# Reading the interface between a minibinder and a fish immunoglobulin domain

The target is an immunoglobulin domain-containing protein from the allis shad, Alosa alosa, and the sequence here may be just one domain of it. Its site spans several strands, adjoining loop residues and a helical tryptophan.

Target sequence: MFLVLFLMSFGTFHVHSVLSKPEQVTAYEGDTVTLHSRGNTTWTLSRIQWAIFQNDTLIATYQTGDLETDLIWSYKGRLTLNTTTGDLQIKNVTRKDNKSYSVLLMDNNNDQYNHDIQLNVRGETGPRS

Starting binder, a helical miniprotein of 93 residues: MDPELEAKLEKYRRKLEGEPEARAAARELYRKFLSGEFDSDEDRANEAVDEIVRRYREEAGPRMSSRAYFLLRVFAAIVKRLVHERLEERAAQ

Predicted complex (target, then binder):
Amino acid sequence: MFLVLFLMSFGTFHVHSVLSKPEQVTAYEGDTVTLHSRGNTTWTLSRIQWAIFQNDTLIATYQTGDLETDLIWSYKGRLTLNTTTGDLQIKNVTRKDNKSYSVLLMDNNNDQYNHDIQLNVRGETGPRS
Amino acid sequence: MDPELEAKLEKYRRKLEGEPEARAAARELYRKFLSGEFDSDEDRANEAVDEIVRRYREEAGPRMSSRAYFLLRVFAAIVKRLVHERLEERAAQ
Repeated sequence: MFLVLFLMSFGTFHVHSVLSKPEQVTAYEGDTVTLHSRGNTTWTLSRIQWAIFQNDTLIATYQTGDLETDLIWSYKGRLTLNTTTGDLQIKNVTRKDNKSYSVLLMDNNNDQYNHDIQLNVRGETGPRS
Repeated sequence: MDPELEAKLEKYRRKLEGEPEARAAARELYRKFLSGEFDSDEDRANEAVDEIVRRYREEAGPRMSSRAYFLLRVFAAIVKRLVHERLEERAAQ
């Protein structure tokens, strides 16, 4: 928790506000899931960066004609990036995809937008019900 | 070894030579990749690459532009990919 420092410096309400839950997305193993960037739809996107929140590892990027969706071997062949919306599609999700993701969007005026998403991948349960 | 991925490594290596605050990190990653220092096991390699990026990012702070940090992270990801392929090739022998 890299925001614990703020708690010690500025009191409890500051940390609580920063620790608000990210958007939650639920999927089942084998699904194709779309992580929505939630960016301003009037923007013309010049840069898109999807990363694993914990370690800032880039998994999909777009900038000025350069699209990279196969940077990480465990995601190879499973990612589609919509360069108009900034949305990221993950095919054949597994429980290993159960991570927090962040997106950075930039328009052609260098305005920036960030959004965080927690992906919750559930296994399919046998026919109990 | 994937020739397209090797070409991408060179592309981003050259871009990073033009980014003063990320250049040392890129050079350290490249030298260690070429020397085989990352070729132990994949989890340790990934951690080592991530630690190098983190250390230089923390040291530079605001001096490393968002563009420089972006390029460095792409380069690091390509290094990880190439290490993965090298280790997979060795396991197949």

On the target, the strands supply R47, Q49, D56, L58, T61, Q63, D66 and E68, the loops supply D70, L71, I72 and K76, and the tryptophan is W73. The binder meets them mainly with helix 4, joined by helices 1 and 3.

All structures and outcomes here are computed predictions, untested by experiment. Each candidate is made from, and compared with, the parent sequence, meaning the best design so far.

## The target's strands and tryptophan

What happens when the binder takes R73→F in helix 4?

Computed binding goes down sharply. The arginine hydrogen-bonds to target Q49 and the backbone of D56 while resting against D56 and L58. With phenylalanine, the binder cannot be placed with confidence, plausibly because the ring offers neither hydrogen bonds nor a positive charge beside the acidic D56.

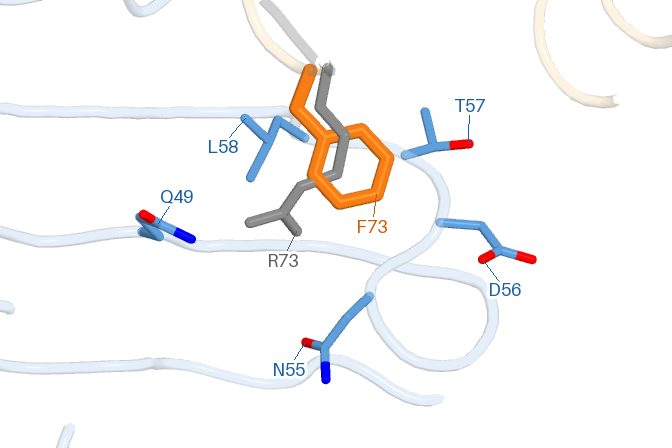
R73→F beside target Q49, D56 and L58, with the old side chain gray, the new one orange and target residues blue. Throughout, dashed lines are the polar contacts of just the one model drawn; a bond that most other predictions lack is treated as absent in the text.

How does a candidate fare with E42→H in helix 3 and R81→Q in helix 4?

It is inferior by the score. Binder E42 hydrogen-bonds to target W73, whereas histidine makes no lasting contact. Binder R81 forms a salt bridge and a backbone hydrogen bond with target D70 and lies against L71, I72, W73 and K76, all of which glutamine only grazes. Either loss could be responsible.

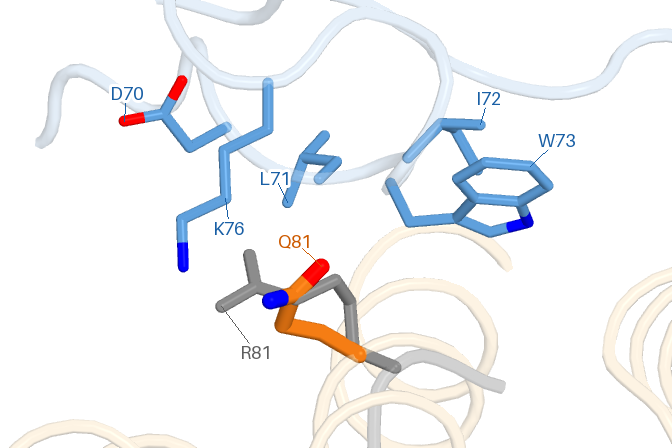
R81→Q with target D70, L71, I72, W73 and K76.

What follows from pairing K32→R in helix 2 with E42→D?

Computed binding is essentially unchanged, and the parent sequence stays. Both mutations preserve charge. Binder position 32 has no stable target contact either way, and the shorter D42 still leans on target W73 without the hydrogen bond, which suggests that this bond matters little.

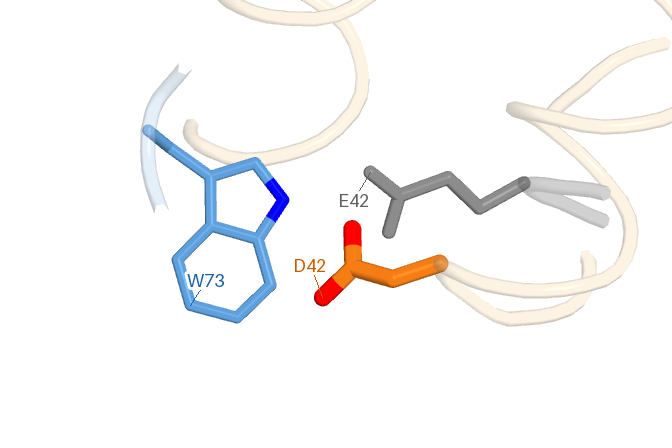
E42→D next to target W73.

## Helix 1 and the middle of helix 4

Does K8→N in helix 1 make a difference?

Yes, computed binding goes down. Binder K8 forms salt bridges with target E68 and D70, and the asparagine candidate has no reliable placement. A short, neutral side chain probably lacks both the reach and the charge for this acidic patch.

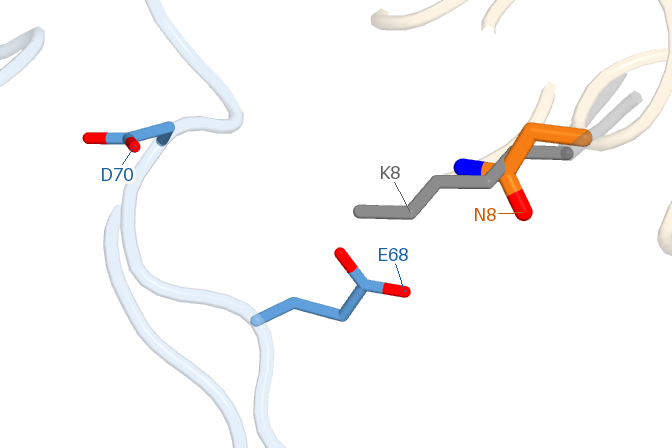
K8→N near target E68 and D70.

What is the effect of V74→E in helix 4?

This candidate is far inferior by the score. Binder V74 only brushes target L58 and L71, yet with glutamate the binder's position becomes uncertain. A likely reason is the cost of burying a charge between two leucines.

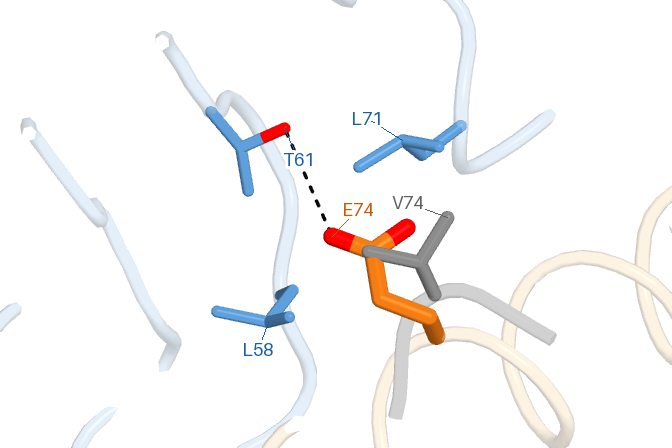
V74→E among target L58, T61 and L71.

How do F70→H and K80→I, both in helix 4, fare together?

Computed binding goes up greatly, and this candidate becomes the parent sequence. Binder F70 lies on target Q49, L58, T61 and Q63. Histidine trades L58 for R47 and adds a hydrogen bond to Q49, so a smaller, polar ring may fit better. Binder K80 skims target T57, while I80 has no consistent contact.

Elsewhere, binder K11 and Y12 engage target E68, binder D2 nears the like-charged target D70, and target D56 loses a hydrogen bond from binder Y69 and packing from R73. This comparison cannot divide the credit between the mutations.

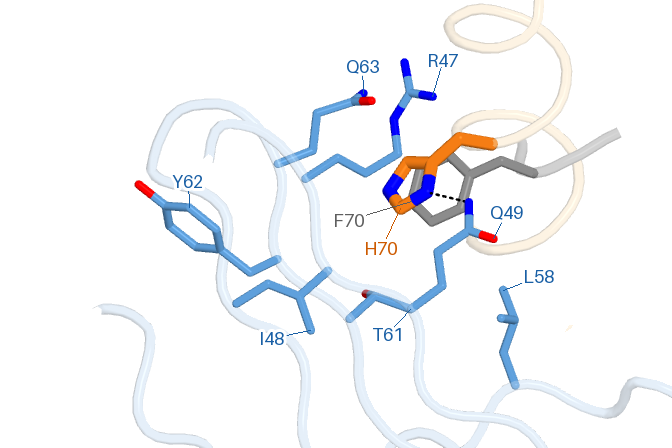
F70→H over target R47, Q49, L58, T61 and Q63.

What do R73→Y and A77→D do to this parent sequence?

They make it far inferior by the score. Binder R73 now has a salt bridge and a backbone hydrogen bond with target D56, and A77, one helical turn along, sits against target L71. The candidate has no dependable docked arrangement. Losing the charge pair and pressing an acid against a leucine are both plausible causes.

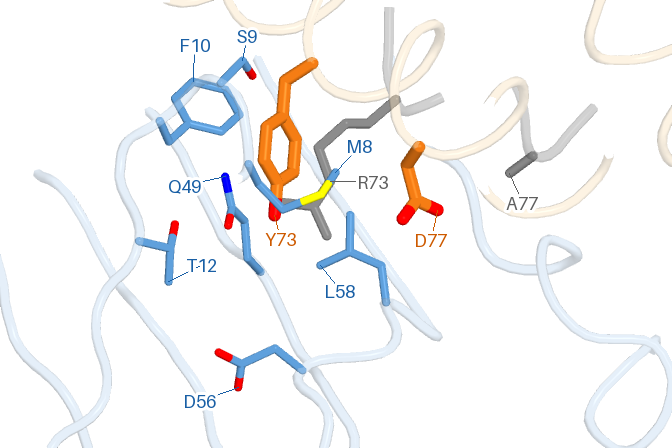
R73→Y and A77→D with target residues including F10, Q49, D56 and L58.

Where does V74→I leave computed binding?

It goes down steeply. In the parent sequence, binder V74 nestles against target T61, but isoleucine makes only glancing contact with L58, T61 and L71. Binder R81 also loses its salt bridge to target D70. Together with the glutamate result, this suggests a space with little room for anything longer than valine.

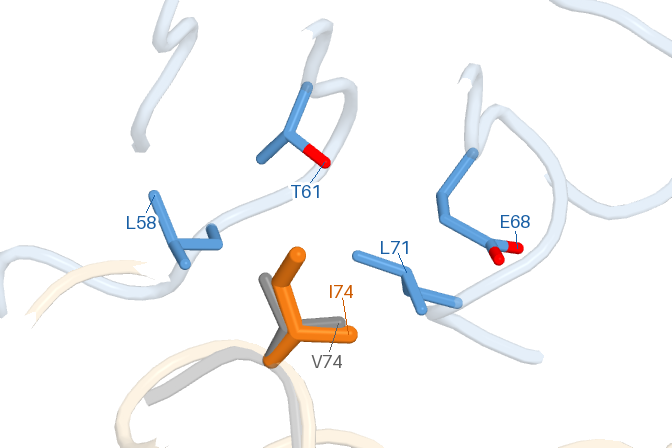
V74→I near target L58, T61, E68 and L71.

## The strand surface around target Q49 and Q63

What comes of H70→L in the binder?

The candidate is superior by the score and is carried forward. Leucine gives up the hydrogen bond to target Q49 and rests on R47, Q49, L58 and Q63, while binder R81 regains its hydrogen bond to the backbone of target D70. Nonpolar fit against L58 and the carbon portions of its polar neighbors seems to count for more than the bond to Q49.

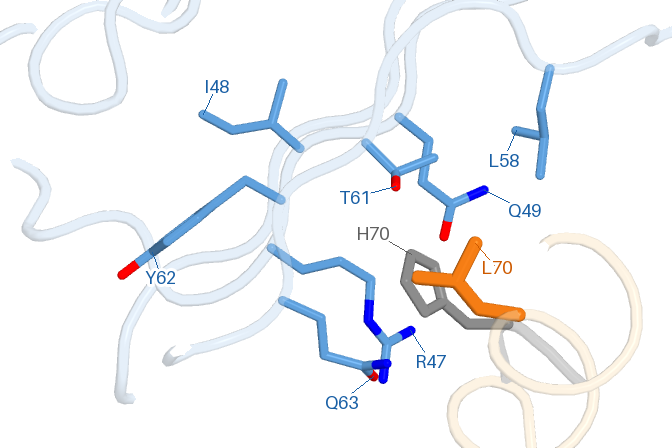
H70→L against target R47, Q49, L58, T61 and Q63.

And what of L71→V, at the next binder position?

Computed binding goes down. Both side chains scarcely reach target Q63, so their own contacts do not explain the result. Binder V74 loses its packing against target T61, hinting that valine, which branches close to the backbone and favors helices less, changes how helix 4 sits.

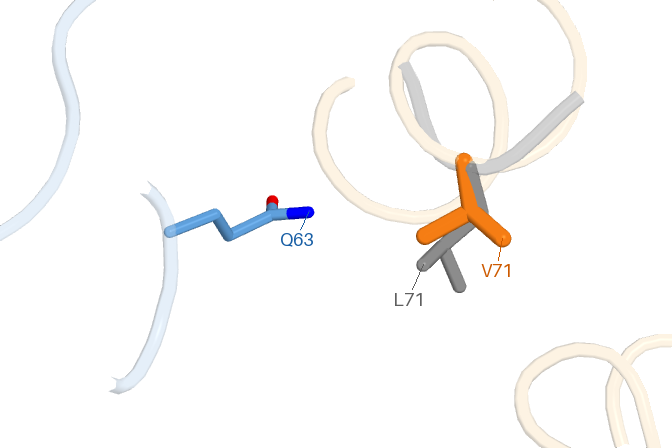
Binder L71→V beside target Q63.

How does L70→F, which restores the starting residue, compare?

It is far inferior by the score. Phenylalanine touches the same target residues as leucine and adds T61, but binder V74 loses its own contact with T61. The larger ring may crowd that neighbor out. Because this candidate retains I80, the result also suggests that position 70 contributes to the gain from the earlier pair.

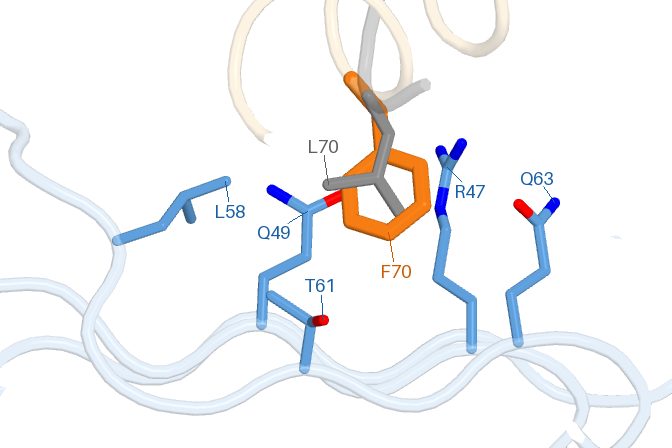
L70→F with target R47, Q49, L58, T61 and Q63.

## The target loop beside W73

What happens when K11→R in helix 1 accompanies R81→K?

Computed binding goes down markedly, although both charges are preserved. Binder position 11 loses its salt bridge to target D66 and only just reaches E68. Binder K81 keeps the backbone hydrogen bond to target D70 and the contact with L71, even adding a salt bridge to D70, but it leaves I72 and W73. The whole binder shifts, and neither mutation can be blamed alone.

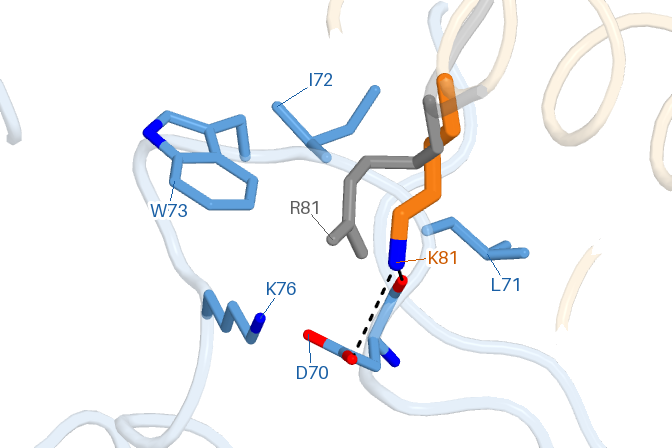
R81→K alongside target D70, L71, I72, W73 and K76.

What does R81→L do on its own?

Computed binding goes up, making this the new parent sequence. Leucine keeps arginine's packing against target L71, I72 and W73. It loses the hydrogen bond to the D70 backbone but also removes a positive charge from beside target K76. The patch appears to reward hydrophobic coverage, which the glutamine and lysine candidates both reduce.

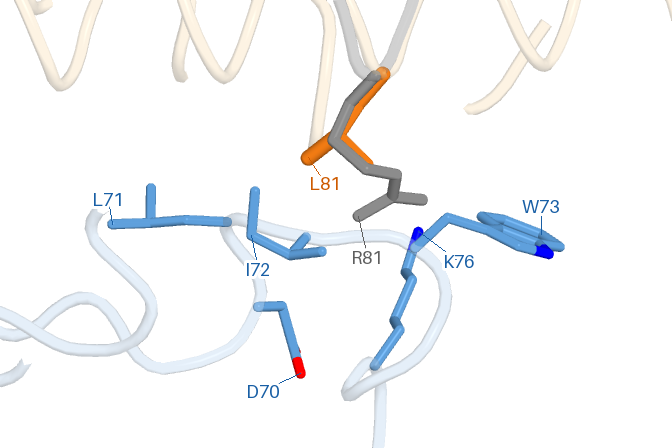
R81→L facing target D70, L71, I72, W73 and K76.

## Across the strands from target D56 to E68

How does the binder respond to L70→A with L71→V?

The pair is inferior by the score. Binder L70 spreads over target R47, Q49, L58, T61 and Q63, whereas alanine hardly meets Q49 and Q63. Binder position 71 remains marginal to the interface, and binder D2 loses a salt bridge to target K76. Alanine is probably too small, but L71→V is unfavorable by itself in an earlier candidate, so alanine's share is unclear.

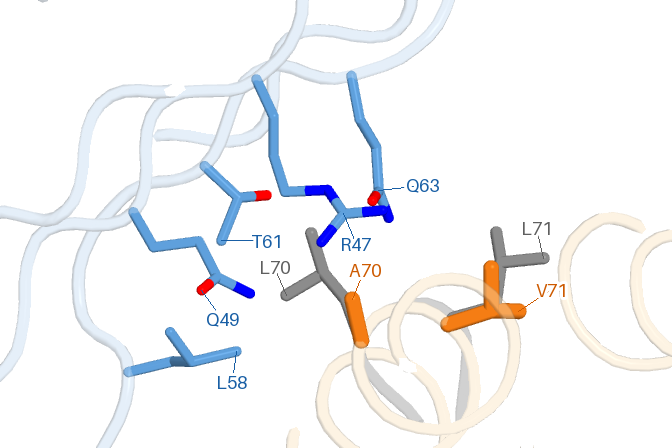
Binder L70→A and L71→V near target R47, Q49, L58, T61 and Q63.

What is the outcome of R73→L?

Computed binding goes down a long way. Arginine's salt bridge and backbone hydrogen bond to target D56 are beyond leucine's chemistry, and no trustworthy placement emerges. The phenylalanine and tyrosine candidates behave similarly, implying that nonpolar bulk near target L58 cannot replace these polar links.

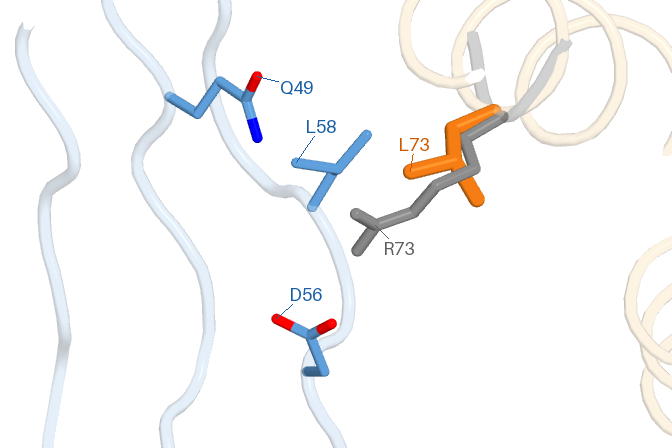
R73→L, overlaid on the parent sequence's pose, with target Q49, D56 and L58.

How does K11→R fare without a second mutation?

It is about level by the score and is not adopted. Arginine keeps the salt bridge to target D66 and adds one to E68, while binder H84 loses its hydrogen bond to target W73. Either positive residue seems acceptable. This points toward R81→K as the trouble in the earlier pair, though the parent sequences differ.

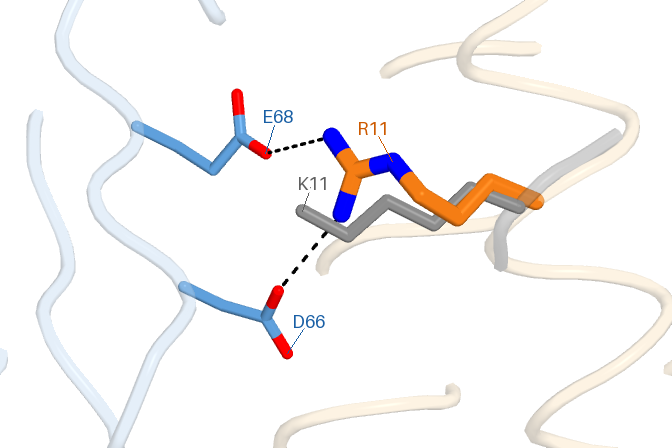
K11→R opposite target D66 and E68.

## The rim at target W73 and K76

What results from combining L81→V and H84→Y in helix 4?

The candidate is inferior by a wide margin in the score. The shorter valine retains target L71 and W73 but misses I72, and tyrosine lies against W73 without histidine's hydrogen bond. Binder E85 and E88 gain contact with W73, evidently without making up the difference. Either mutation may contribute.

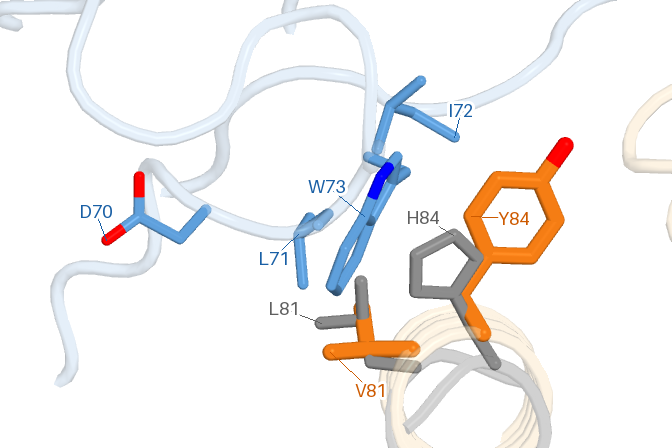
L81→V and H84→Y around target D70, L71, I72 and W73.

Which way does H84→I move computed binding?

It goes down. Isoleucine still contacts target W73 but cannot hydrogen-bond to it, and binder D2 loses its salt bridge to target K76. Histidine's compact polar ring may suit the tryptophan better. The hydrogen bond is unlikely to be the whole explanation, since the K11→R candidate loses it at no evident cost.

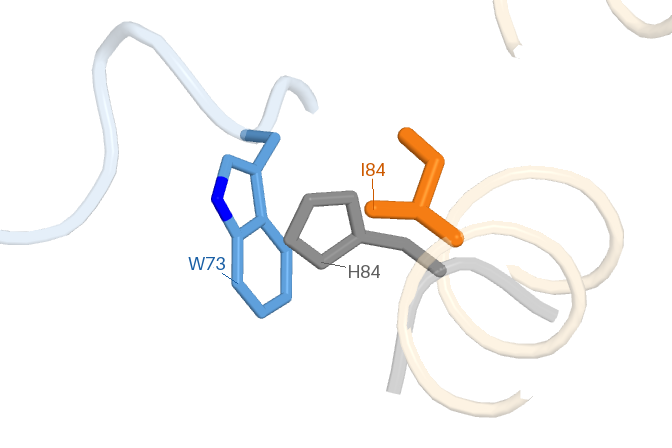
H84→I against target W73.

What happens with D2→A, in the binder's N-terminal loop, plus L71→A?

The result is inferior by the score, so the parent sequence stands. Binder position 2 loses its salt bridge to target K76, and position 71 loses its faint contact with target Q63. The missing charge pair may matter, as may leucine's support of helix 4, but the two are not separated here.

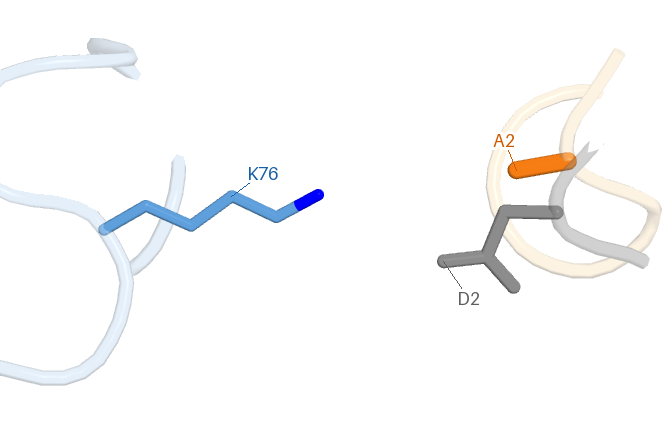
D2→A near target K76.

## The whole interface

The best design overall is the R81→L candidate, which differs from the start by F70→L, K80→I and R81→L. It is far superior to the starting binder by the score, and its interface is predicted with confidence.

Final sequence: MDPELEAKLEKYRRKLEGEPEARAAARELYRKFLSGEFDSDEDRANEAVDEIVRRYREEAGPRMSSRAYLLLRVFAAIVILLVHERLEERAAQ

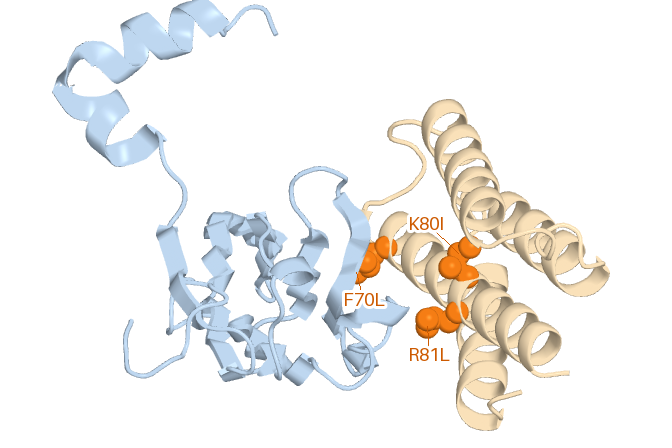
The final complex, with the target pale blue, the binder pale orange and side chains that differ from the start as orange spheres.

The predictions favor a binder whose helix 4 presents a closely fitted nonpolar face. Binder L70 covers the strand surface around target Q49 and L58, small residues at 74 and 77 lie near target T61 and L71, and binder L81 covers target L71, I72 and W73. Two polar residues complete this face: R73 anchors to target D56, and H84 both touches and hydrogen-bonds to target W73. Binder I80 is carried along with no demonstrated role.

Around this core, the predictions favor complementary charge. In helix 1, binder K8, K11 and K15 pair with target E68 and D66, and arginine serves about equally at 11. Binder Y12 and S66 hydrogen-bond to target E68 and R47, respectively, and binder D2 pairs with target K76.

The binder changes they disfavor are replacing R73 with an uncharged residue, removing the charge at 8, enlarging or charging V74, and putting phenylalanine at 70. Candidates that reduce coverage at 81, replace H84 or shorten binder L71 also fall behind, though several of these carry a second mutation. Against this target, even a conservative swap can lower predicted binding when it disturbs the fit of helix 4.